# Reading a Minibinder's Interface with NusG

The starting design is a 68-residue, three-helix minibinder modelled against NusG, a bacterial transcription termination/antitermination protein.

Target sequence: MAFQWYAIQTYSGSELSVKRAIEQLVADYGMEDKVERIVVPTEEVIEVKNGEKKITERTLYPGYAFAHIDLDTDLWHKIQSLPRVSRFIGEQKTPTALTEADIKVILDKMEQKAAPRPKVDFETGEMVRIVDGPFANFTGMVEEYDLDHGKLKLNVSIFGRNTPVEILYTQVEKII

Starting binder sequence: SLWERFLAKARRQFEAIVAELAKMSDEELVELFAENEEDAWIFIGNMRDPRLKRRFRRIAERAERRNQ

Backbone model:
Amino acid sequence: MAFQWYAIQTYSGSELSVKRAIEQLVADYGMEDKVERIVVPTEEVIEVKNGEKKITERTLYPGYAFAHIDLDTDLWHKIQSLPRVSRFIGEQKTPTALTEADIKVILDKMEQKAAPRPKVDFETGEMVRIVDGPFANFTGMVEEYDLDHGKLKLNVSIFGRNTPVEILYTQVEKII
Amino acid sequence: SLWERFLAKARRQFEAIVAELAKMSDEELVELFAENEEDAWIFIGNMRDPRLKRRFRRIAERAERRNQ
């Protein structure tokens, strides 16, 4: 009926493959009128290795692709049956559209035209500052990371007590 | 929003801390904030409930006066 934005959980590293598979599915079934855009938000990262600079792309939301689609049951099941698709994000296993506020944040980050950033590799024991979310401006120590979903487990000291916090790597910066 | 809730496990943790602190007396909070002034202002800045935020601001101001 109306186009809305949905989040699709994928296996980490398969975001672009899933995007391509959805686009192929749309072409194969003639469903172009139900799919406007499939996006995988990325940023450019500078790596320096052995004195050589290399620009690579890193997903902003590892394990997720975002779809602006007129979703019905048939399209839902076809997409969810694709390889490396886990599920649509939603309540009770049912897809739920993102709000305008949610998608605005995502699209704004994609449209930021910042210079490529240096690659940020986190090590256990490193101190980072949280730059977004409810713990913004607190610092924490990296205890673990989940590379599949780009999550960090931080030990954040708040009022002298340690609080384990899971956060996306895009929501922290190293303390220099 | 549902996406925000999916990513907002940290928000739920933060609000749980707010609820725990809200049960403390103002005098207990003054002591806690006085020992942790920077944390207090950062924490208050991230709070969403305007009534609790106002209470905590008053407490943080008391804690600063106590440390002077």
């Amino acid at each position: 009926m109306a186009f809305q934005w949905y989040a699709i959980q994928t296996y980490s590293g398969s975001e672009l493959s899933v995007k391509r598979a959805i686009e192929q599915l749309v072409a194969d079934y003639g469903m172009e009128d139900k799919v406007e855009r499939i996006v995988v938000p990325t940023e450019e990262v500078i790596e320096v290795k052995n004195g050589e600079k290399k620009i690579t792309e890193r997903t902003l939301y590892p394990g997720y692709a975002f779809a602006h689609i007129d979703l019905d049951t048939d399209l839902w099941h076809k997409i969810q049956s694709l390889p490396r698709v886990s599920r649509f994000i939603g309540e009770q296993k049912t897809p739920t559209a993102l709000t305008e506020a949610d998608i605005k944040v995502i699209l704004d980050k994609m449209e930021q035209k910042a210079a490529p950033r240096p690659k940020v590799d986190f090590e256990t024991g490193e101190m980072v500052r949280i730059v977004d979310g409810p713990f913004a401006n607190f610092t924490g120590m990296v205890e673990e990371y989940d590379l599949d979903h780009g999550k960090l487990k931080l030990n954040v000291s708040i009022f002298g007590r340690n609080t384990p916090v899971e956060i996306l790597y895009t929501q922290v910066e190293k303390i220099i | 929003s549902l996406w925000e809730r999916f990513l907002a496990k940290a928000r739920r943790q933060f609000e749980a801390i707010v609820a725990e602190l809200a049960k403390m007396s103002d005098e207990e909070l003054v002591e806690l904030f006085a020992e942790n002034e920077e944390d207090a202002w950062i924490f208050i800045g991230n709070m969403r409930d305007p009534r609790l935020k106002r209470r905590f601001r008053r407490i943080a101001e008391r804690a600063e006066r106590r440390n002077q």

The binder's first helix lies across target Pro134 and Phe135, with its N-terminal end near target Asp102. Side chains from all three helices gather around target Phe159, and the third helix also meets target Phe138. Every structure and binding verdict here comes from computation, with no experimental measurement behind it.

Each step tests a mutation against the baseline, the best design so far.

## Step 1: Isoleucine 17 to asparagine

Binder Ile17, in helix 1, rests against target Phe135. Is predicted binding gained or reduced with asparagine here?

Greatly reduced, so Ile17 stays. The variant has no reliable placement on the target, leaving its contacts unknown. A polar amide probably suits this hydrophobic spot poorly and may also disturb the binder's own packing.

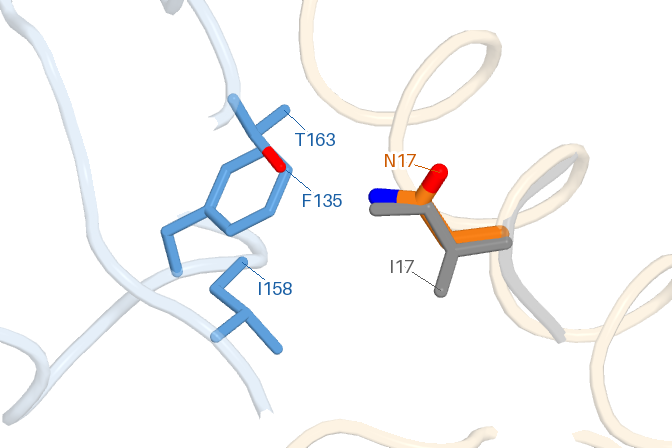
Isoleucine 17 to asparagine, laid onto the earlier pose, with the old side chain gray, the new one orange, and target Phe135, Ile158 and Thr163 blue. Only one of the repeated predictions is pictured each time, with dashes for its possible hydrogen bonds; some don't hold up in repeat predictions, and the text doesn't count them.

## Step 2: Asparagine 36 to aspartate

Binder Asn36, in the loop between helices 2 and 3, touches target Phe159. Say we put aspartate there: is the prediction a gain, a loss, or no real change?

No real change, and the baseline stands. Asp36 only grazes Phe159, and binder Asp39 loses its hydrogen bond to that residue's backbone. Aspartate's similar shape may preserve the loop well enough.

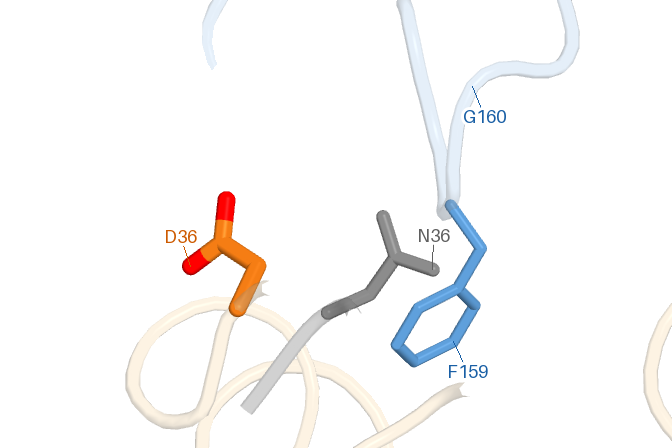
Asparagine 36 to aspartate, with target Phe159 and Gly160.

## Step 3: Serine 1 to histidine

Ser1, at the binder's tip, touches target Thr99 and hydrogen-bonds to target Asp102. Is modelled binding better with histidine, or not?

Not better; it is about the same, and Ser1 remains. His1 makes no lasting contact, which suggests that the serine's interactions contribute little.

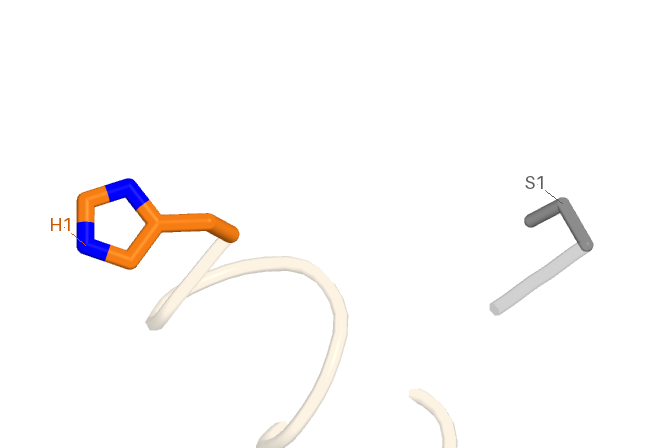
Serine 1 to histidine, with the old binder laid onto the new pose and no target residue close enough to draw.

## Step 4: Alanine 40 to tryptophan

Binder Ala40, in helix 3, sits against target Phe159. Does tryptophan strengthen the predicted binding?

No, it is expected to be far weaker, so alanine is kept. Trp40 still touches Phe159, so the contacts alone do not explain the drop. Plausibly, the bulky indole crowds a space suited to a methyl group.

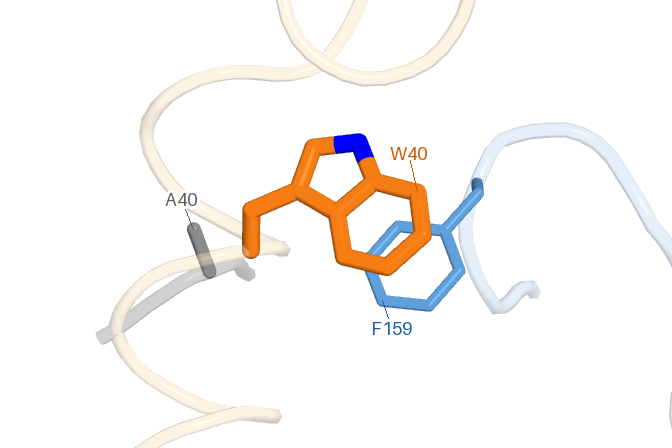
Alanine 40 to tryptophan, beside target Phe159.

## Step 5: Leucine 7 to methionine

Binder Leu7, in helix 1, leans on target Leu168. Is methionine harmful or helpful to the modelled complex?

Helpful, and Met7 joins the baseline. It has no consistent target contact in this model, so the reason is unclear. Its flexible, unbranched chain might let the helix settle more comfortably.

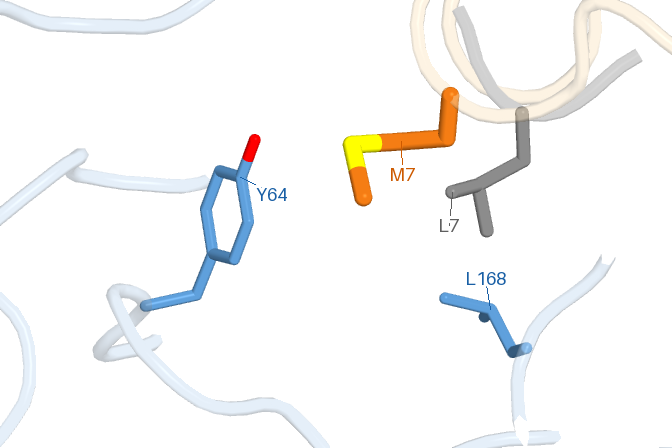
Leucine 7 to methionine, with target Tyr64 and Leu168.

## Step 6: Asparagine 46 to tyrosine

Binder Asn46, in helix 3, touches target Pro134 and hydrogen-bonds to the target backbone at Pro134 and Ala136. Is the tyrosine variant worth synthesizing if the goal is tighter binding?

No, it is predicted to bind far worse, and Asn46 stays. Tyr46 lies against target Gly133 and Pro134 and bonds to the Gly133 backbone, while binder Phe43 reaches target Ile158. These contacts apparently cannot replace the compact amide's fit to the backbone.

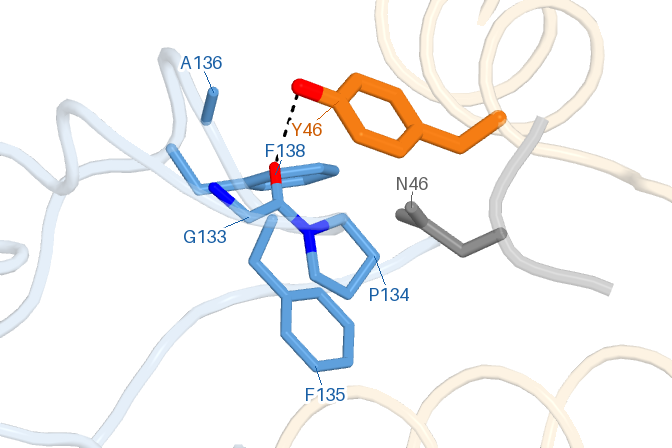
Asparagine 46 to tyrosine, with target Gly133, Pro134, Phe135, Ala136 and Phe138.

## Step 7: Glutamate 4 to lysine

Binder Glu4, in helix 1, lies near the like-charged target Asp102 in the starting design but has no stable partner in the baseline. Is computed binding gained or reduced with lysine?

Neither; it is essentially unchanged, and Glu4 remains. Lys4 finds no partner either, so charge at this position seems to matter little.

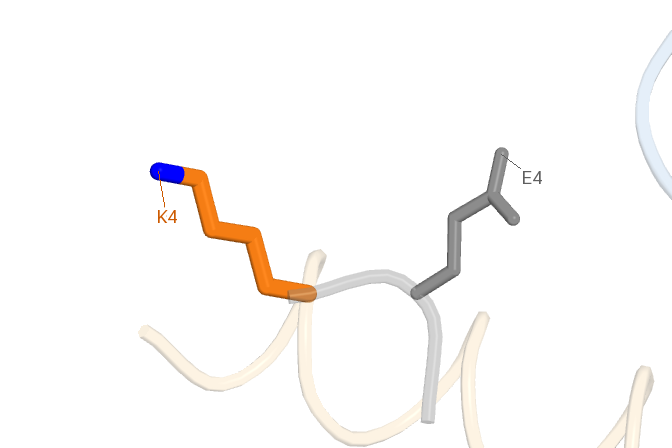
Glutamate 4 to lysine, with the old binder placed on the new pose and no target residue within drawing range.

## Step 8: Alanine 10 to glutamine

Binder Ala10, in helix 1, contacts target Pro134 and Phe135. Say we engineer in glutamine: gain, loss, or no real change in predicted binding?

A gain, and Gln10 is carried forward. It keeps those contacts and adds hydrogen bonds to target Gln171 and the backbone of target Glu166. The pose shifts, bringing binder Phe43 against target Ile158 and taking binder Ile17 off Phe135. The longer side chain likely helps by reaching polar groups that alanine cannot.

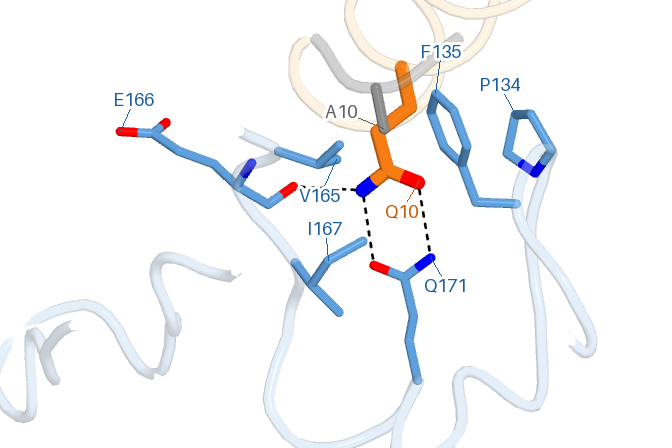
Alanine 10 to glutamine, with target Pro134, Phe135, Val165, Glu166, Ile167 and Gln171.

## Step 9: Asparagine 36 to leucine

The binder's loop residue Asn36 still rests on target Phe159. Is predicted binding better after a mutation to leucine, or not?

Not better; it is much worse, and Asn36 is retained. The variant cannot be placed with confidence, so contacts offer no explanation. Since aspartate is tolerated, the loop may need a small polar residue to hold its turn, even beside an aromatic ring.

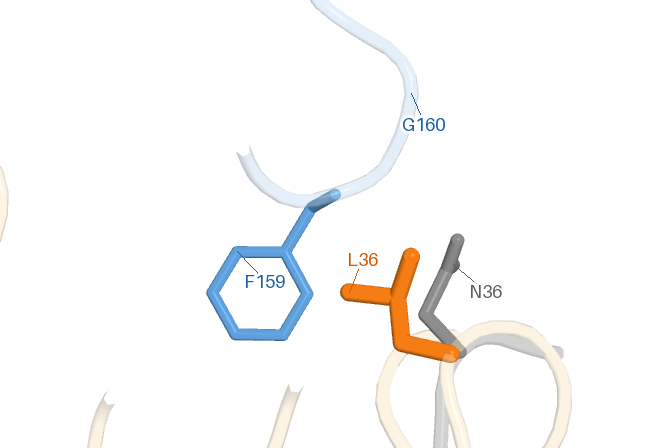
Asparagine 36 to leucine, laid onto the earlier pose, with target Phe159 and Gly160.

## Step 10: Methionine 7 to tyrosine

In the current baseline, binder Met7 lightly brushes target Gly133, Pro134 and Gln171. Does tyrosine strengthen binding in the model?

No, predicted binding stays about the same, and Met7 remains. Tyr7 sits more fully against those residues and hydrogen-bonds to target Asp132. Binder Leu2 and Phe6 gain contacts, while binder Trp3 leaves target Leu168. The gains and losses may offset each other.

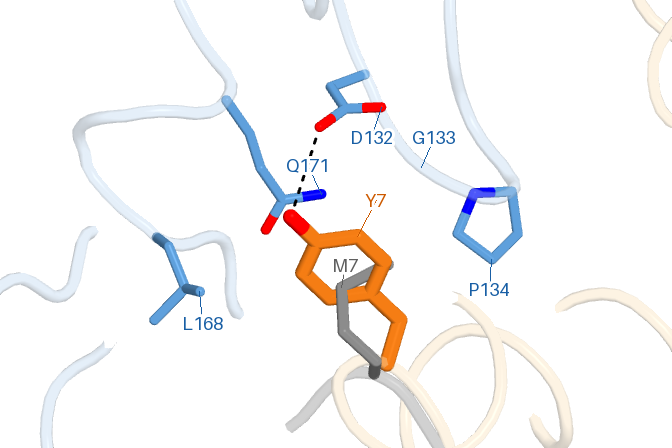
Methionine 7 to tyrosine, with the old binder laid onto the new pose beside target Asp132, Gly133, Pro134, Leu168 and Gln171.

## Step 11: Glutamate 20 to aspartate

Binder Glu20, in helix 1, forms a salt bridge with target Arg161. Is the shorter aspartate harmful or helpful to the predicted complex?

Neither; it is roughly neutral, and Glu20 stays. Asp20 loses the bridge. Elsewhere, binder Leu2 gains contacts with target Leu98 and Asp102, binder Phe6 meets target Tyr64, and binder Trp3 leaves target Leu168. The bridge may be worth little, or these changes may compensate.

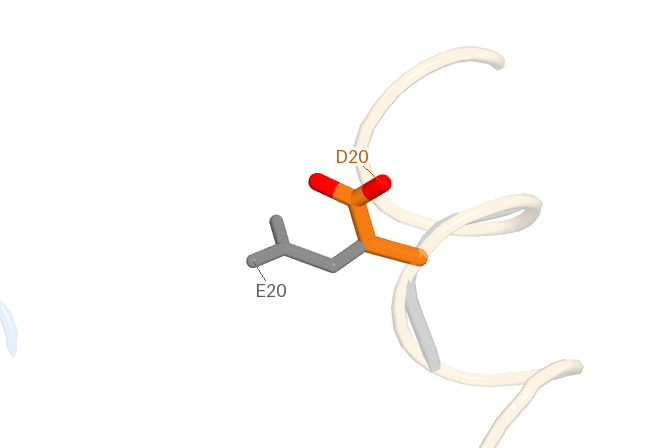
Glutamate 20 to aspartate, with the old binder overlaid on the new pose and no target residue near enough to show.

## Step 12: Tryptophan 3 to tyrosine

Binder Trp3, early in helix 1, lies against target Leu168 in the baseline. For tighter binding, is the tyrosine variant worth making?

Yes, likely: predicted binding improves, and Tyr3 enters the baseline. It keeps the Leu168 contact and hydrogen-bonds to target Asp132. Binder Leu2 now also meets Leu168, and binder Phe6 reaches target Glu166 and Ile167. The smaller ring probably lets the helix seat closer while its hydroxyl supplies a polar anchor.

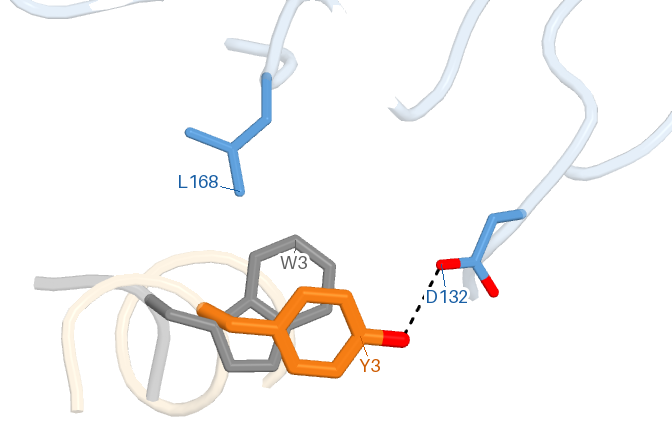
Tryptophan 3 to tyrosine, with the old binder laid onto the new pose beside target Asp132 and Leu168.

## Step 13: Leucine 32 to aspartate

Binder Leu32, in helix 2, presses against target Phe159. Is binding expected to be gained or reduced with aspartate?

Reduced, so Leu32 is kept. Asp32 hardly reaches Phe159. A short, charged side chain is probably a poor substitute in the hydrophobic lining around that ring.

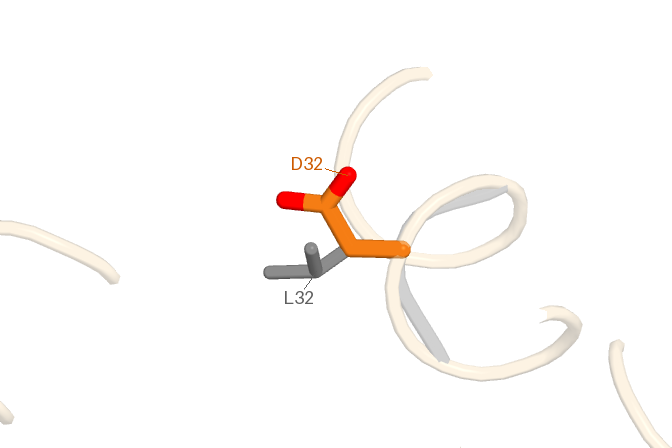
Leucine 32 to aspartate, with the old binder placed on the new pose and no target residue close enough to draw.

## Step 14: Tryptophan 41 to aspartate

Binder Trp41, in helix 3, has no persistent contact with the target. Say we swap it for aspartate: does the model give a gain, a loss, or no real change?

No real change, and the baseline holds. Asp41 also stays clear of the target, which likely explains the tolerance, although binder Leu2 and Tyr3 lose their contacts with target Leu168.

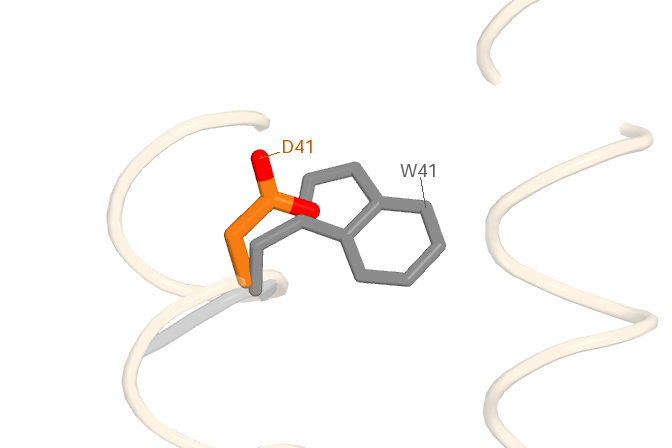
Tryptophan 41 to aspartate, with the old binder overlaid on the new pose and no target residue within drawing range.

## Step 15: Glutamine 13 to aspartate

Binder Gln13, in helix 1, touches target Phe135 and hydrogen-bonds to the backbone of target Pro164. Is computed binding better with aspartate, or not?

It is worse, and Gln13 stays. Asp13 still touches Phe135, as binder Ile17 now does again, but the backbone bond disappears, along with the salt bridge from binder Lys9 to target Glu166. Aspartate's shorter reach and lack of a side-chain hydrogen-bond donor are the likely causes.

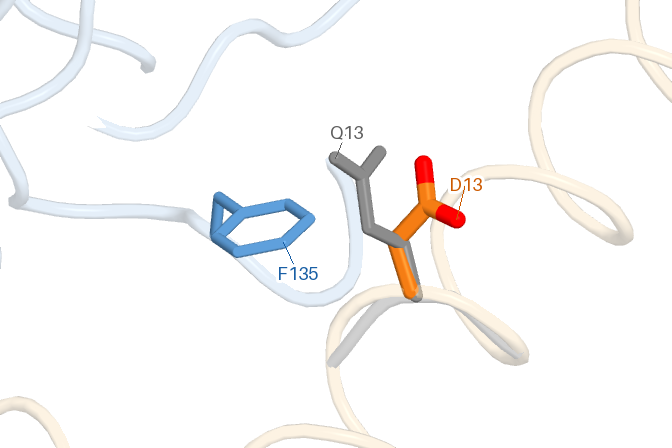
Glutamine 13 to aspartate, with the old binder laid onto the new pose beside target Phe135.

## What NusG wants from a binder

The best design overall combines leucine 7 to methionine, alanine 10 to glutamine and tryptophan 3 to tyrosine. Its predicted binding is far better than the starting design's, and its interface is modelled with confidence.

Final binder sequence: SLYERFMAKQRRQFEAIVAELAKMSDEELVELFAENEEDAWIFIGNMRDPRLKRRFRRIAERAERRNQ

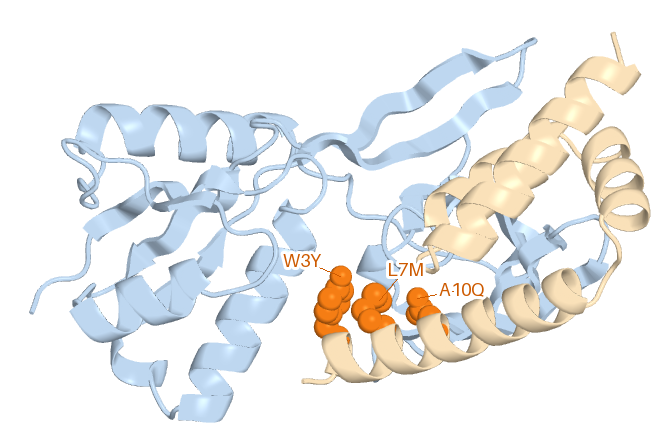
The whole final complex, with the target pale blue, the binder pale orange and the side chains that differ from the start as orange spheres.

The predictions favor close hydrophobic packing around the target's phenylalanines. Binder Leu21, Leu32, Phe33 and Phe43 surround target Phe159, binder Ile42 and Phe43 cover target Phe138, and binder Phe14 meets target Pro134 and Phe135. Nearby binder positions appear to prefer a hydrophobic residue at 17, a small one at 40 and a small polar one at 36.

They also favor amides that reach the target's backbone, as binder Gln10, Gln13 and Asn46 do. Tyrosine suits binder position 3, where it bonds to target Asp132, and methionine outranks leucine at position 7, with tyrosine about equal to methionine.

The mutations tried at binder positions 1, 4, 20 and 41 make little predicted difference. The models argue against asparagine at 17, aspartate at 13 or 32, leucine at 36, and bulky aromatic rings at 40 or 46.